An arginine projected from a helix in the middle of the binding site, where the starting nanobody met it with a tryptophan and a pair of aspartates. It belonged to the target, an ArsR family transcriptional regulator from Acidipropionibacterium acidipropionici. Nothing was tested at the bench; all structures and effects on binding were computed.

Target sequence: MSDAKGTPSDDDLVFKALASPVRRQILDLLKESPRTTGEVCAKVQGLDRTTVLQHLRVLERAGIVNGDKVGRQRRLTLAPLPIKRIYDRWIGDYARAAVDLLESLGQ

Starting nanobody: EVKLVESGGGLVQPGGSLRLSCAASGSSFSDLWVGWYRQTPGKQRDLVADIDDRGIPKYGDSVKGRFTISRDNTKNTVYLQMNSLKPEDTAVYYCYGATDRGRIYWGQGTQVTVSS

The two are predicted to dock like this:
């Protein structure tokens, strides 16, 4: 009865998803526009289709890529909200603390 | 749910040919991406060839020009025609199928041995 929105494992999934150059490349492609699974595979050169599918599954499990059926194809879109939650909780807070520390130095 | 069963492996002399088959059951085959990986002992699986739901093939560099992948959606089967076989092609060949949601299914593997 103690679960809040977002658990440590949810944050861990997002951090894991972001800790790959290939997955960050995929996110940049989806930031430009929605794409089908096949289009992502074609644009991520040098990797097997199965490897790209595994990366996409990691991104989807982390909630930062959504897939919807449009006709016969599955269309992938960027879902940035979990990244914003990481920024707010783990990056923005620490950046604010660093600014506060700098303002207090030598004083 | 998808089940994949390979057949057609065996022993063949260098320069020979084999045709592998992989029959799929349990799901709509025409929507799957299907293909073949191979593995030698102590090494990771390498892509041999695959073919997507639109029939567009892709080949590993070492087999391009010698192997041909095809699919027959009426028989729920993917085929690998292997010509001009070399000892280096000796491996266990695994069929795979992937859904558009990224779920990947593997067959049990079939041994191909190219030896004099």
């Amino acid at each position: 009865m103690s679960d809040a929105k977002g658990t440590p494992s949810d944050d861990d999934l997002v951090f894991k998803a972001l800790a790959s150059p290939v997955r960050r490349q995929i996110l940049d492609l989806l930031k430009e526009s929605p794409r089908t699974t096949g289009e992502v595979c074609a644009k991520v050169q040098g990797l097997d289709r199965t490897t790209v599918l595994q990366h996409l599954r990691v991104l989807e499990r982390a909630g930062i890529v959504n897939g919807d059926k449009v006709g016969r194809q599955r269309r992938l879109t960027l879902a940035p909200l979990p990244i914003k939650r990481i920024y707010d909780r783990w990056i923005g807070d620490y950046a604010r603390a660093a600014v506060d520390l700098l303002e207090s130095l030598g004083q | 749910e998808v089940k994949l069963v390979e057949s057609g492996g065996g022993l063949v002399q260098p320069g020979g040919s084999l045709r592998l088959s992989c029959a799929a059951s349990g799901s709509s085959f025409s929507d799957l991406w299907v293909g073949w990986y191979r593995q030698t002992p102590g090494k990771q699986r390498d892509l041999v060839a695959d073919i997507d739901d639109r029939g567009i093939p892709k080949y590993g560099d070492s087999v391009k020009g010698r192997f041909t992948i095809s699919r027959d959606n009426t028989k729920n089967t993917v085929y690998l025609q292997m010509n001009s076989l070399k000892p280096e092609d000796t491996a266990v060949y695994y069929c795979y199928g992937a859904t558009d949601r990224g779920r990947i299914y593997w067959g049990q593997g079939t041994q191909v041995t190219v030896s004099s």

Numbering ran sequentially along each chain, without an antibody scheme. The arginine was target Arg49, salt-bridged to Asp50 and Asp52 in the binder's CDR2. Trp33 in CDR1 lay against it and against target Thr37, Gly38, Cys41 and Leu53. Framework Tyr37 hydrogen-bonded to target Asp48 and Thr50, while CDR3 faced the target's basic Arg57, Lys69 and Arg74.

In the first round, the R103D variant was predicted to bind better than the starting nanobody. Arg103 in CDR3 had held a positive charge near target Arg57, and aspartate turned that likely repulsion into a salt bridge. The binder's Gly102 backbone also gained a hydrogen bond to Arg57, and its Asp100 settled against target Thr37. This became the working design.

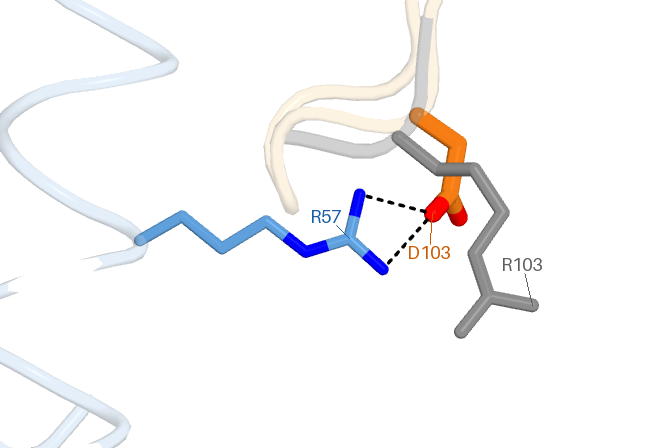
R103D beside target Arg57, with the old side chain gray, the new one orange and the target blue. The close-ups each come from a single predicted structure, whose polar contacts are dashed; the text counts only contacts that most of the models share.

With D100E/R101Y, the modelled complex weakened. In CDR3, Glu100 hydrogen-bonded to the backbone of target Arg74 but gave up the aspartate's salt bridge to Lys69 and its contact with Thr37. Binder Tyr101 rested against Arg74, as the arginine had. The lost contacts may have outweighed the new bonding, though neither substitution could be blamed alone.

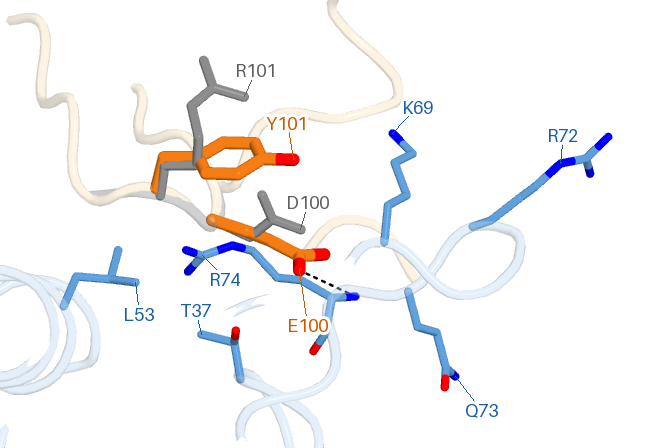
D100E/R101Y among target Thr37, Lys69 and Arg74.

R101Y/G102A lowered the predicted affinity. Binder Tyr101 again lay against target Arg74. Its neighbour Ala102 kept the backbone hydrogen bond to target Arg57 and added packing against that residue and Leu53, while binder Asp100 gained a backbone hydrogen bond to Arg74. These added contacts did not explain the decline.

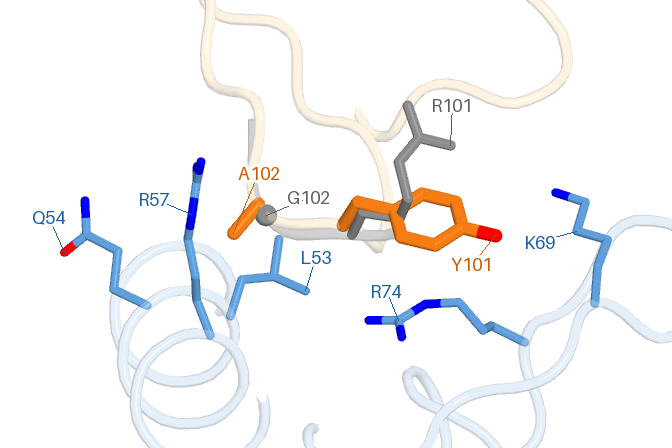
R101Y/G102A near target Leu53, Arg57 and Arg74.

D53N/D100E improved computed binding. In CDR2, Asp53 had made no lasting contact, whereas Asn53 hydrogen-bonded with the backbone of target Arg72, and binder Arg54 came to rest on target Gln73. Binder Glu100 traded the Lys69 salt bridge for hydrogen bonds to target Thr37 and the Arg74 backbone. Together they seemed to secure the target's Arg72 loop and the adjoining strand, and both were carried forward.

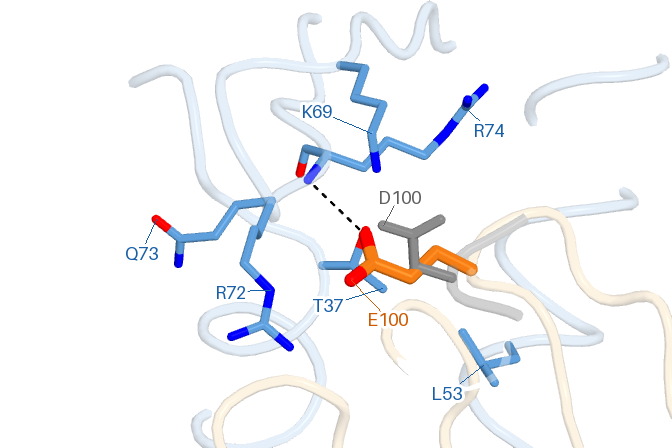
D100E with target Thr37, Lys69, Arg72 and Arg74.

The G102A variant was expected to keep about the affinity of the working design. The binder's glycine had hydrogen-bonded through its backbone to target Gln54 and Arg57. Alanine kept only the bond to Arg57 but packed against both residues and target Leu53, perhaps an even exchange. Glycine stayed.

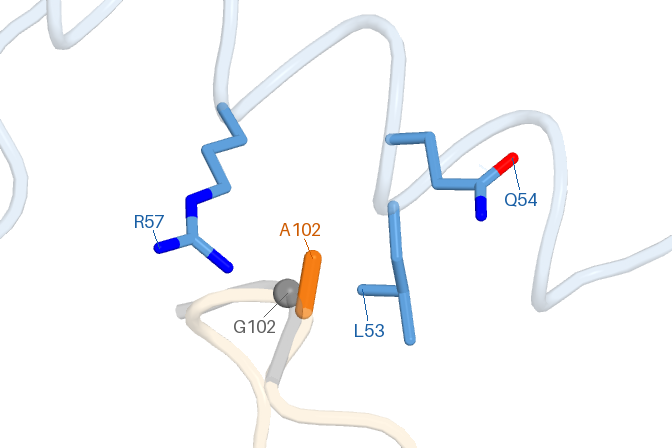
G102A beside target Leu53, Gln54 and Arg57.

Against the working design, R101Y roughly tied on predicted binding. Tyrosine removed a positive charge near target Arg74, leaned on that residue and made a backbone hydrogen bond to target Arg57, but binder Arg54 left target Gln73. The substitution was not kept. This variant differed from the poorer one of the second round only by D53N, which suggested that Asn53 was useful in itself.

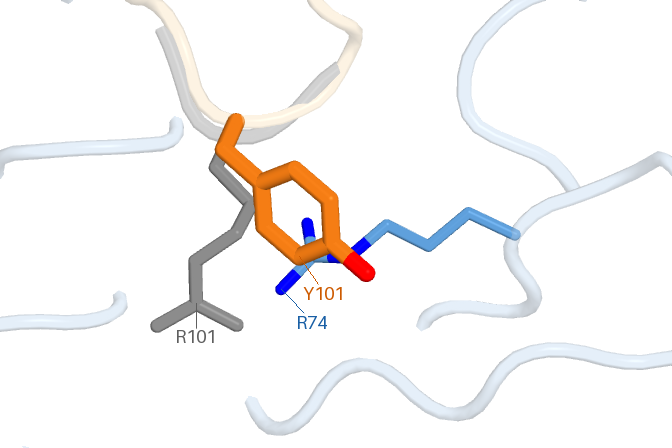
R101Y next to target Arg74.

The E100P variant performed worse than the working design in the predictions. Binder Glu100 had packed against and hydrogen-bonded to target Thr37 and Arg74, whereas proline only grazed Arg74. The binder also lost the contact of Arg54 with target Gln73 and the bond from Gly102 to target Gln54. Proline probably lacked the reach and polar groups that this position used.

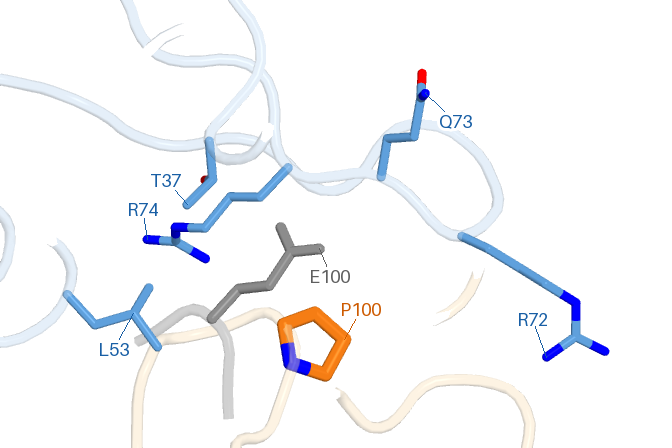
E100P with target Thr37, Gln73 and Arg74.

After I56D/D103L, the computed complex held about as well as before. Asp56 in CDR2 kept the backbone hydrogen bond to target Arg49 and added a salt bridge, while Leu103 in CDR3 replaced the salt bridge to target Arg57 with packing. Binder Arg101 gained a backbone bond to Arg57, but Asp52 no longer packed against target Arg49, and hydrogen bonds to target Leu47 and Gln54 disappeared. Gains and losses may have cancelled, and neither substitution was adopted.

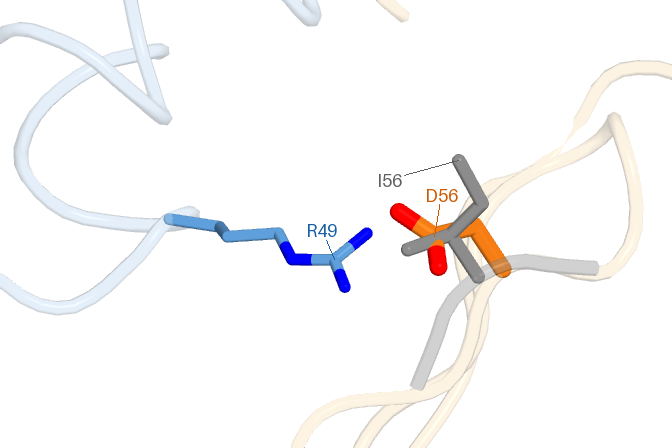
I56D beside target Arg49.

R54I/Y96N reduced the modelled affinity. Ile54 in CDR2 preserved the contact with target Gln73, but Asn96 in CDR3 scarcely reached target Thr50, where the tyrosine had packed. Binder Tyr37 also lost its packing there, Asp52 its packing against target Arg49, and Lys58 its bond to target Leu47. Removing the aromatic ring was a plausible cause, though it was not tested alone.

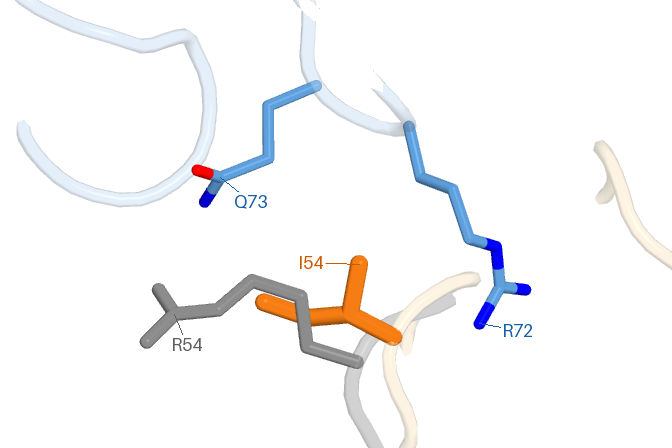
R54I near target Arg72 and Gln73.

I51E/K58V sharply weakened predicted binding. In CDR2, Ile51 had only brushed target Arg49, while Lys58 had hydrogen-bonded to the backbone of target Leu47. The variant could not be placed reliably, so its contacts were unknown. Valine's side chain cannot make that bond, and a charge at the usually inward-facing position 51 may have disturbed the loop.

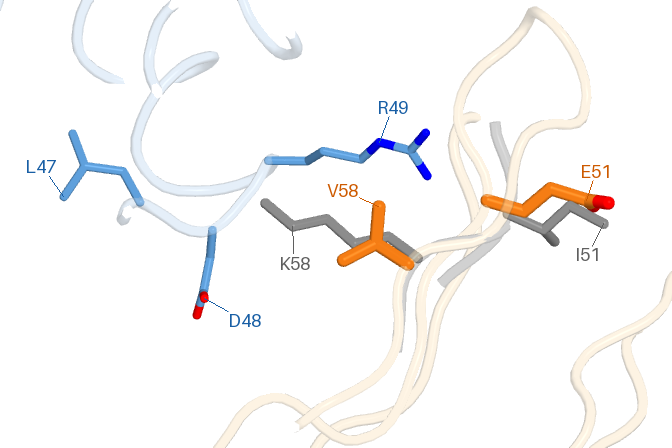
I51E/K58V laid onto the earlier design's pose, with target Leu47, Asp48 and Arg49.

The W33G/R101Q variant was predicted to lose a great deal of affinity. No dependable binding arrangement emerged. Gln101 removed a binder charge near target Arg74, but Gly33 removed the whole indole that had spanned target Thr37, Gly38, Cys41, Arg49 and Leu53. Losing that broad surface seemed the likelier cause, although the pair left the question open.

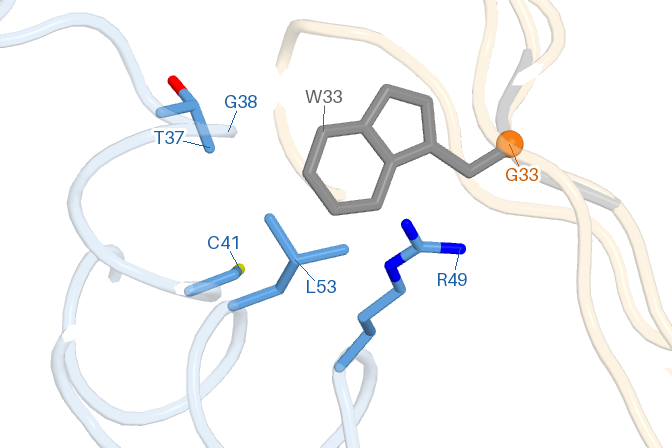
W33G laid onto the earlier design's pose, with target Thr37, Gly38, Cys41, Arg49 and Leu53.

Against the working design, I51L/P57I lost heavily on computed binding. Both CDR2 positions merely skimmed target Arg49, before and after. Farther away, binder Tyr37 stopped packing against target Thr50, and binder Lys58 lost its bond to the backbone of target Leu47. Direct contacts explained little, so the original residues may have mattered for the loop's shape.

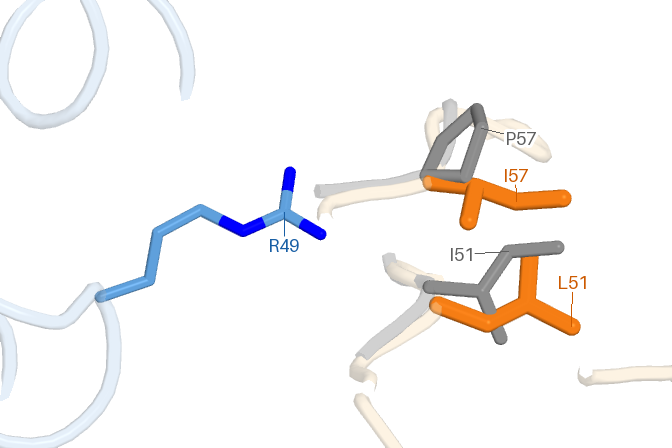
I51L/P57I beside target Arg49.

The I56F/G102I variant fared far worse than the working design in the modelling. Binder Ile56 had made a backbone hydrogen bond to target Arg49, and Gly102 had done the same with target Gln54 and Arg57. The bulkier replacements may have crowded these close approaches, but the variant's placement was too uncertain to tell.

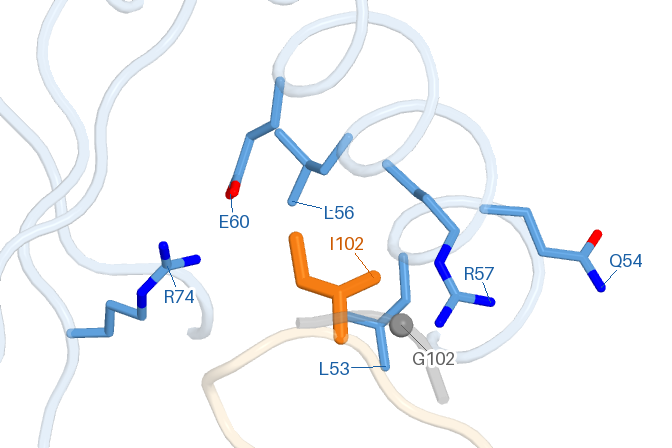
G102I among target Leu53, Gln54, Arg57 and Arg74.

Owing to D52E/R54I, the predicted complex strengthened. Glu52 in CDR2 kept the packing and salt bridge with target Arg49, and Ile54 lay against target Arg72 as well as Gln73, the arginine's former partner. The longer acid may have reached Arg49 more comfortably, while isoleucine offered an uncharged surface to a basic loop. The pair entered the working design with their contributions unresolved.

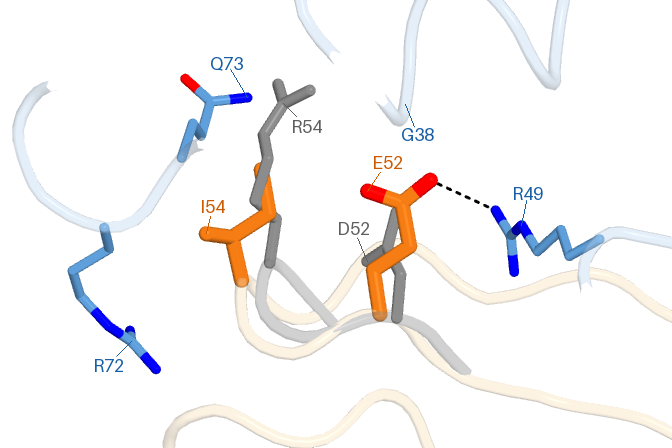
D52E/R54I with target Arg49, Arg72 and Gln73.

E52D/I54N lessened the expected affinity. Binder Asp52 still packed against and salt-bridged to target Arg49, but Asn54 lost the isoleucine's hold on target Arg72 and hardly met Gln73. Binder Glu100 also lost its hydrogen bond to target Thr37. A new contact between framework Leu47 and target Asp48 apparently did not compensate.

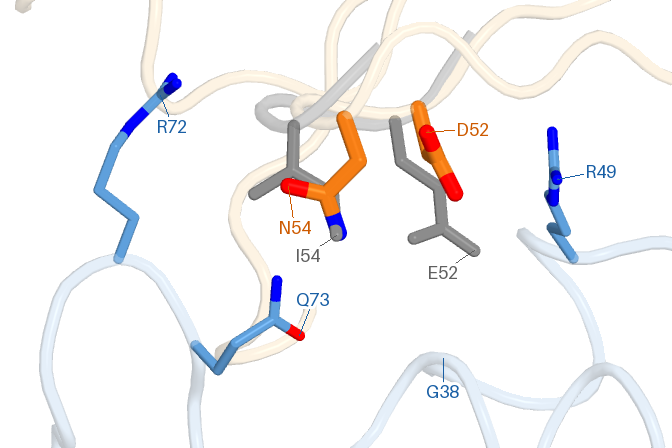
E52D/I54N with target Arg49, Arg72 and Gln73.

I51W/P57Y severely impaired modelled binding. The binder's Ile51 and Pro57 had made only glancing contact with target Arg49, and the aromatic replacements yielded no trustworthy pose. Large rings may have distorted CDR2, in keeping with a structural role for one or both positions.

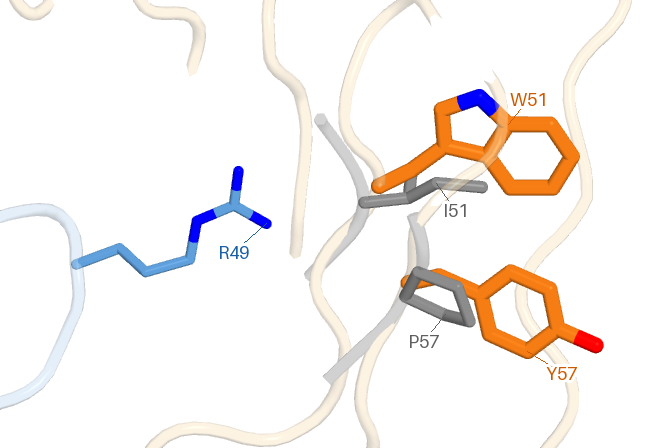
I51W/P57Y laid onto the earlier design's pose, beside target Arg49.

The E52D/E100D variant was expected to lose affinity. Binder Asp52 kept the same kinds of contact with target Arg49. Asp100 in CDR3 stayed against target Arg74 and regained the Lys69 salt bridge, but forfeited the hydrogen bonds to Thr37 and the Arg74 backbone. Binder Asp31 meanwhile lost its own bridge to Lys69, so the shorter acid may simply have taken over an existing interaction.

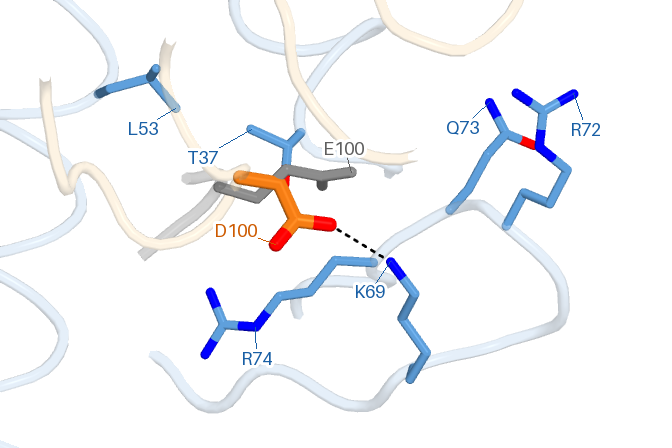
E100D among target Thr37, Lys69 and Arg74.

The best design overall came from the fourteenth round. It carried D52E/D53N/R54I/D100E/R103D and was predicted to bind far better than the start, with a confidently modelled interface.

Final nanobody: EVKLVESGGGLVQPGGSLRLSCAASGSSFSDLWVGWYRQTPGKQRDLVADIENIGIPKYGDSVKGRFTISRDNTKNTVYLQMNSLKPEDTAVYYCYGATERGDIYWGQGTQVTVSS

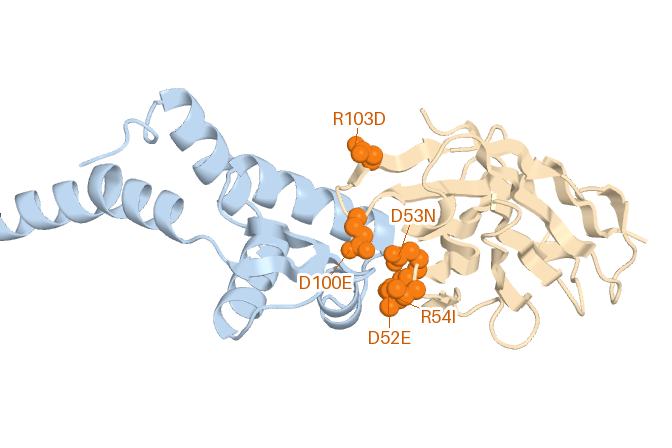
The whole final complex, with the target pale blue, the binder pale orange and the side chains that differ from the start as orange spheres.

The predictions favored a binder that met this basic site with acids around an aromatic centre. Binder Trp33 covered the helical surface, Tyr37, Tyr96 and Ile104 gathered on target Thr50, and Asp50 and Glu52 paired with target Arg49. Binder Asp31 met target Lys69, and Asp103 met target Arg57, although leucine at 103 was tolerated alongside I56D. Along target Arg72 to Arg74, the preferred combination was a neutral hydrogen-bonding asparagine at binder position 53, a hydrophobic isoleucine at 54 and a long acid at 100. Position 101 accepted tyrosine and position 102 alanine singly, without gain, though together they had hurt an earlier design.

The predictions disfavored arginine at binder position 103 and proline at 100. On the less direct evidence of paired substitutions, they also argued for keeping the rings of Trp33 and Tyr96, avoiding extra bulk at 56 and 102, and leaving Ile51, Pro57 and Lys58 alone.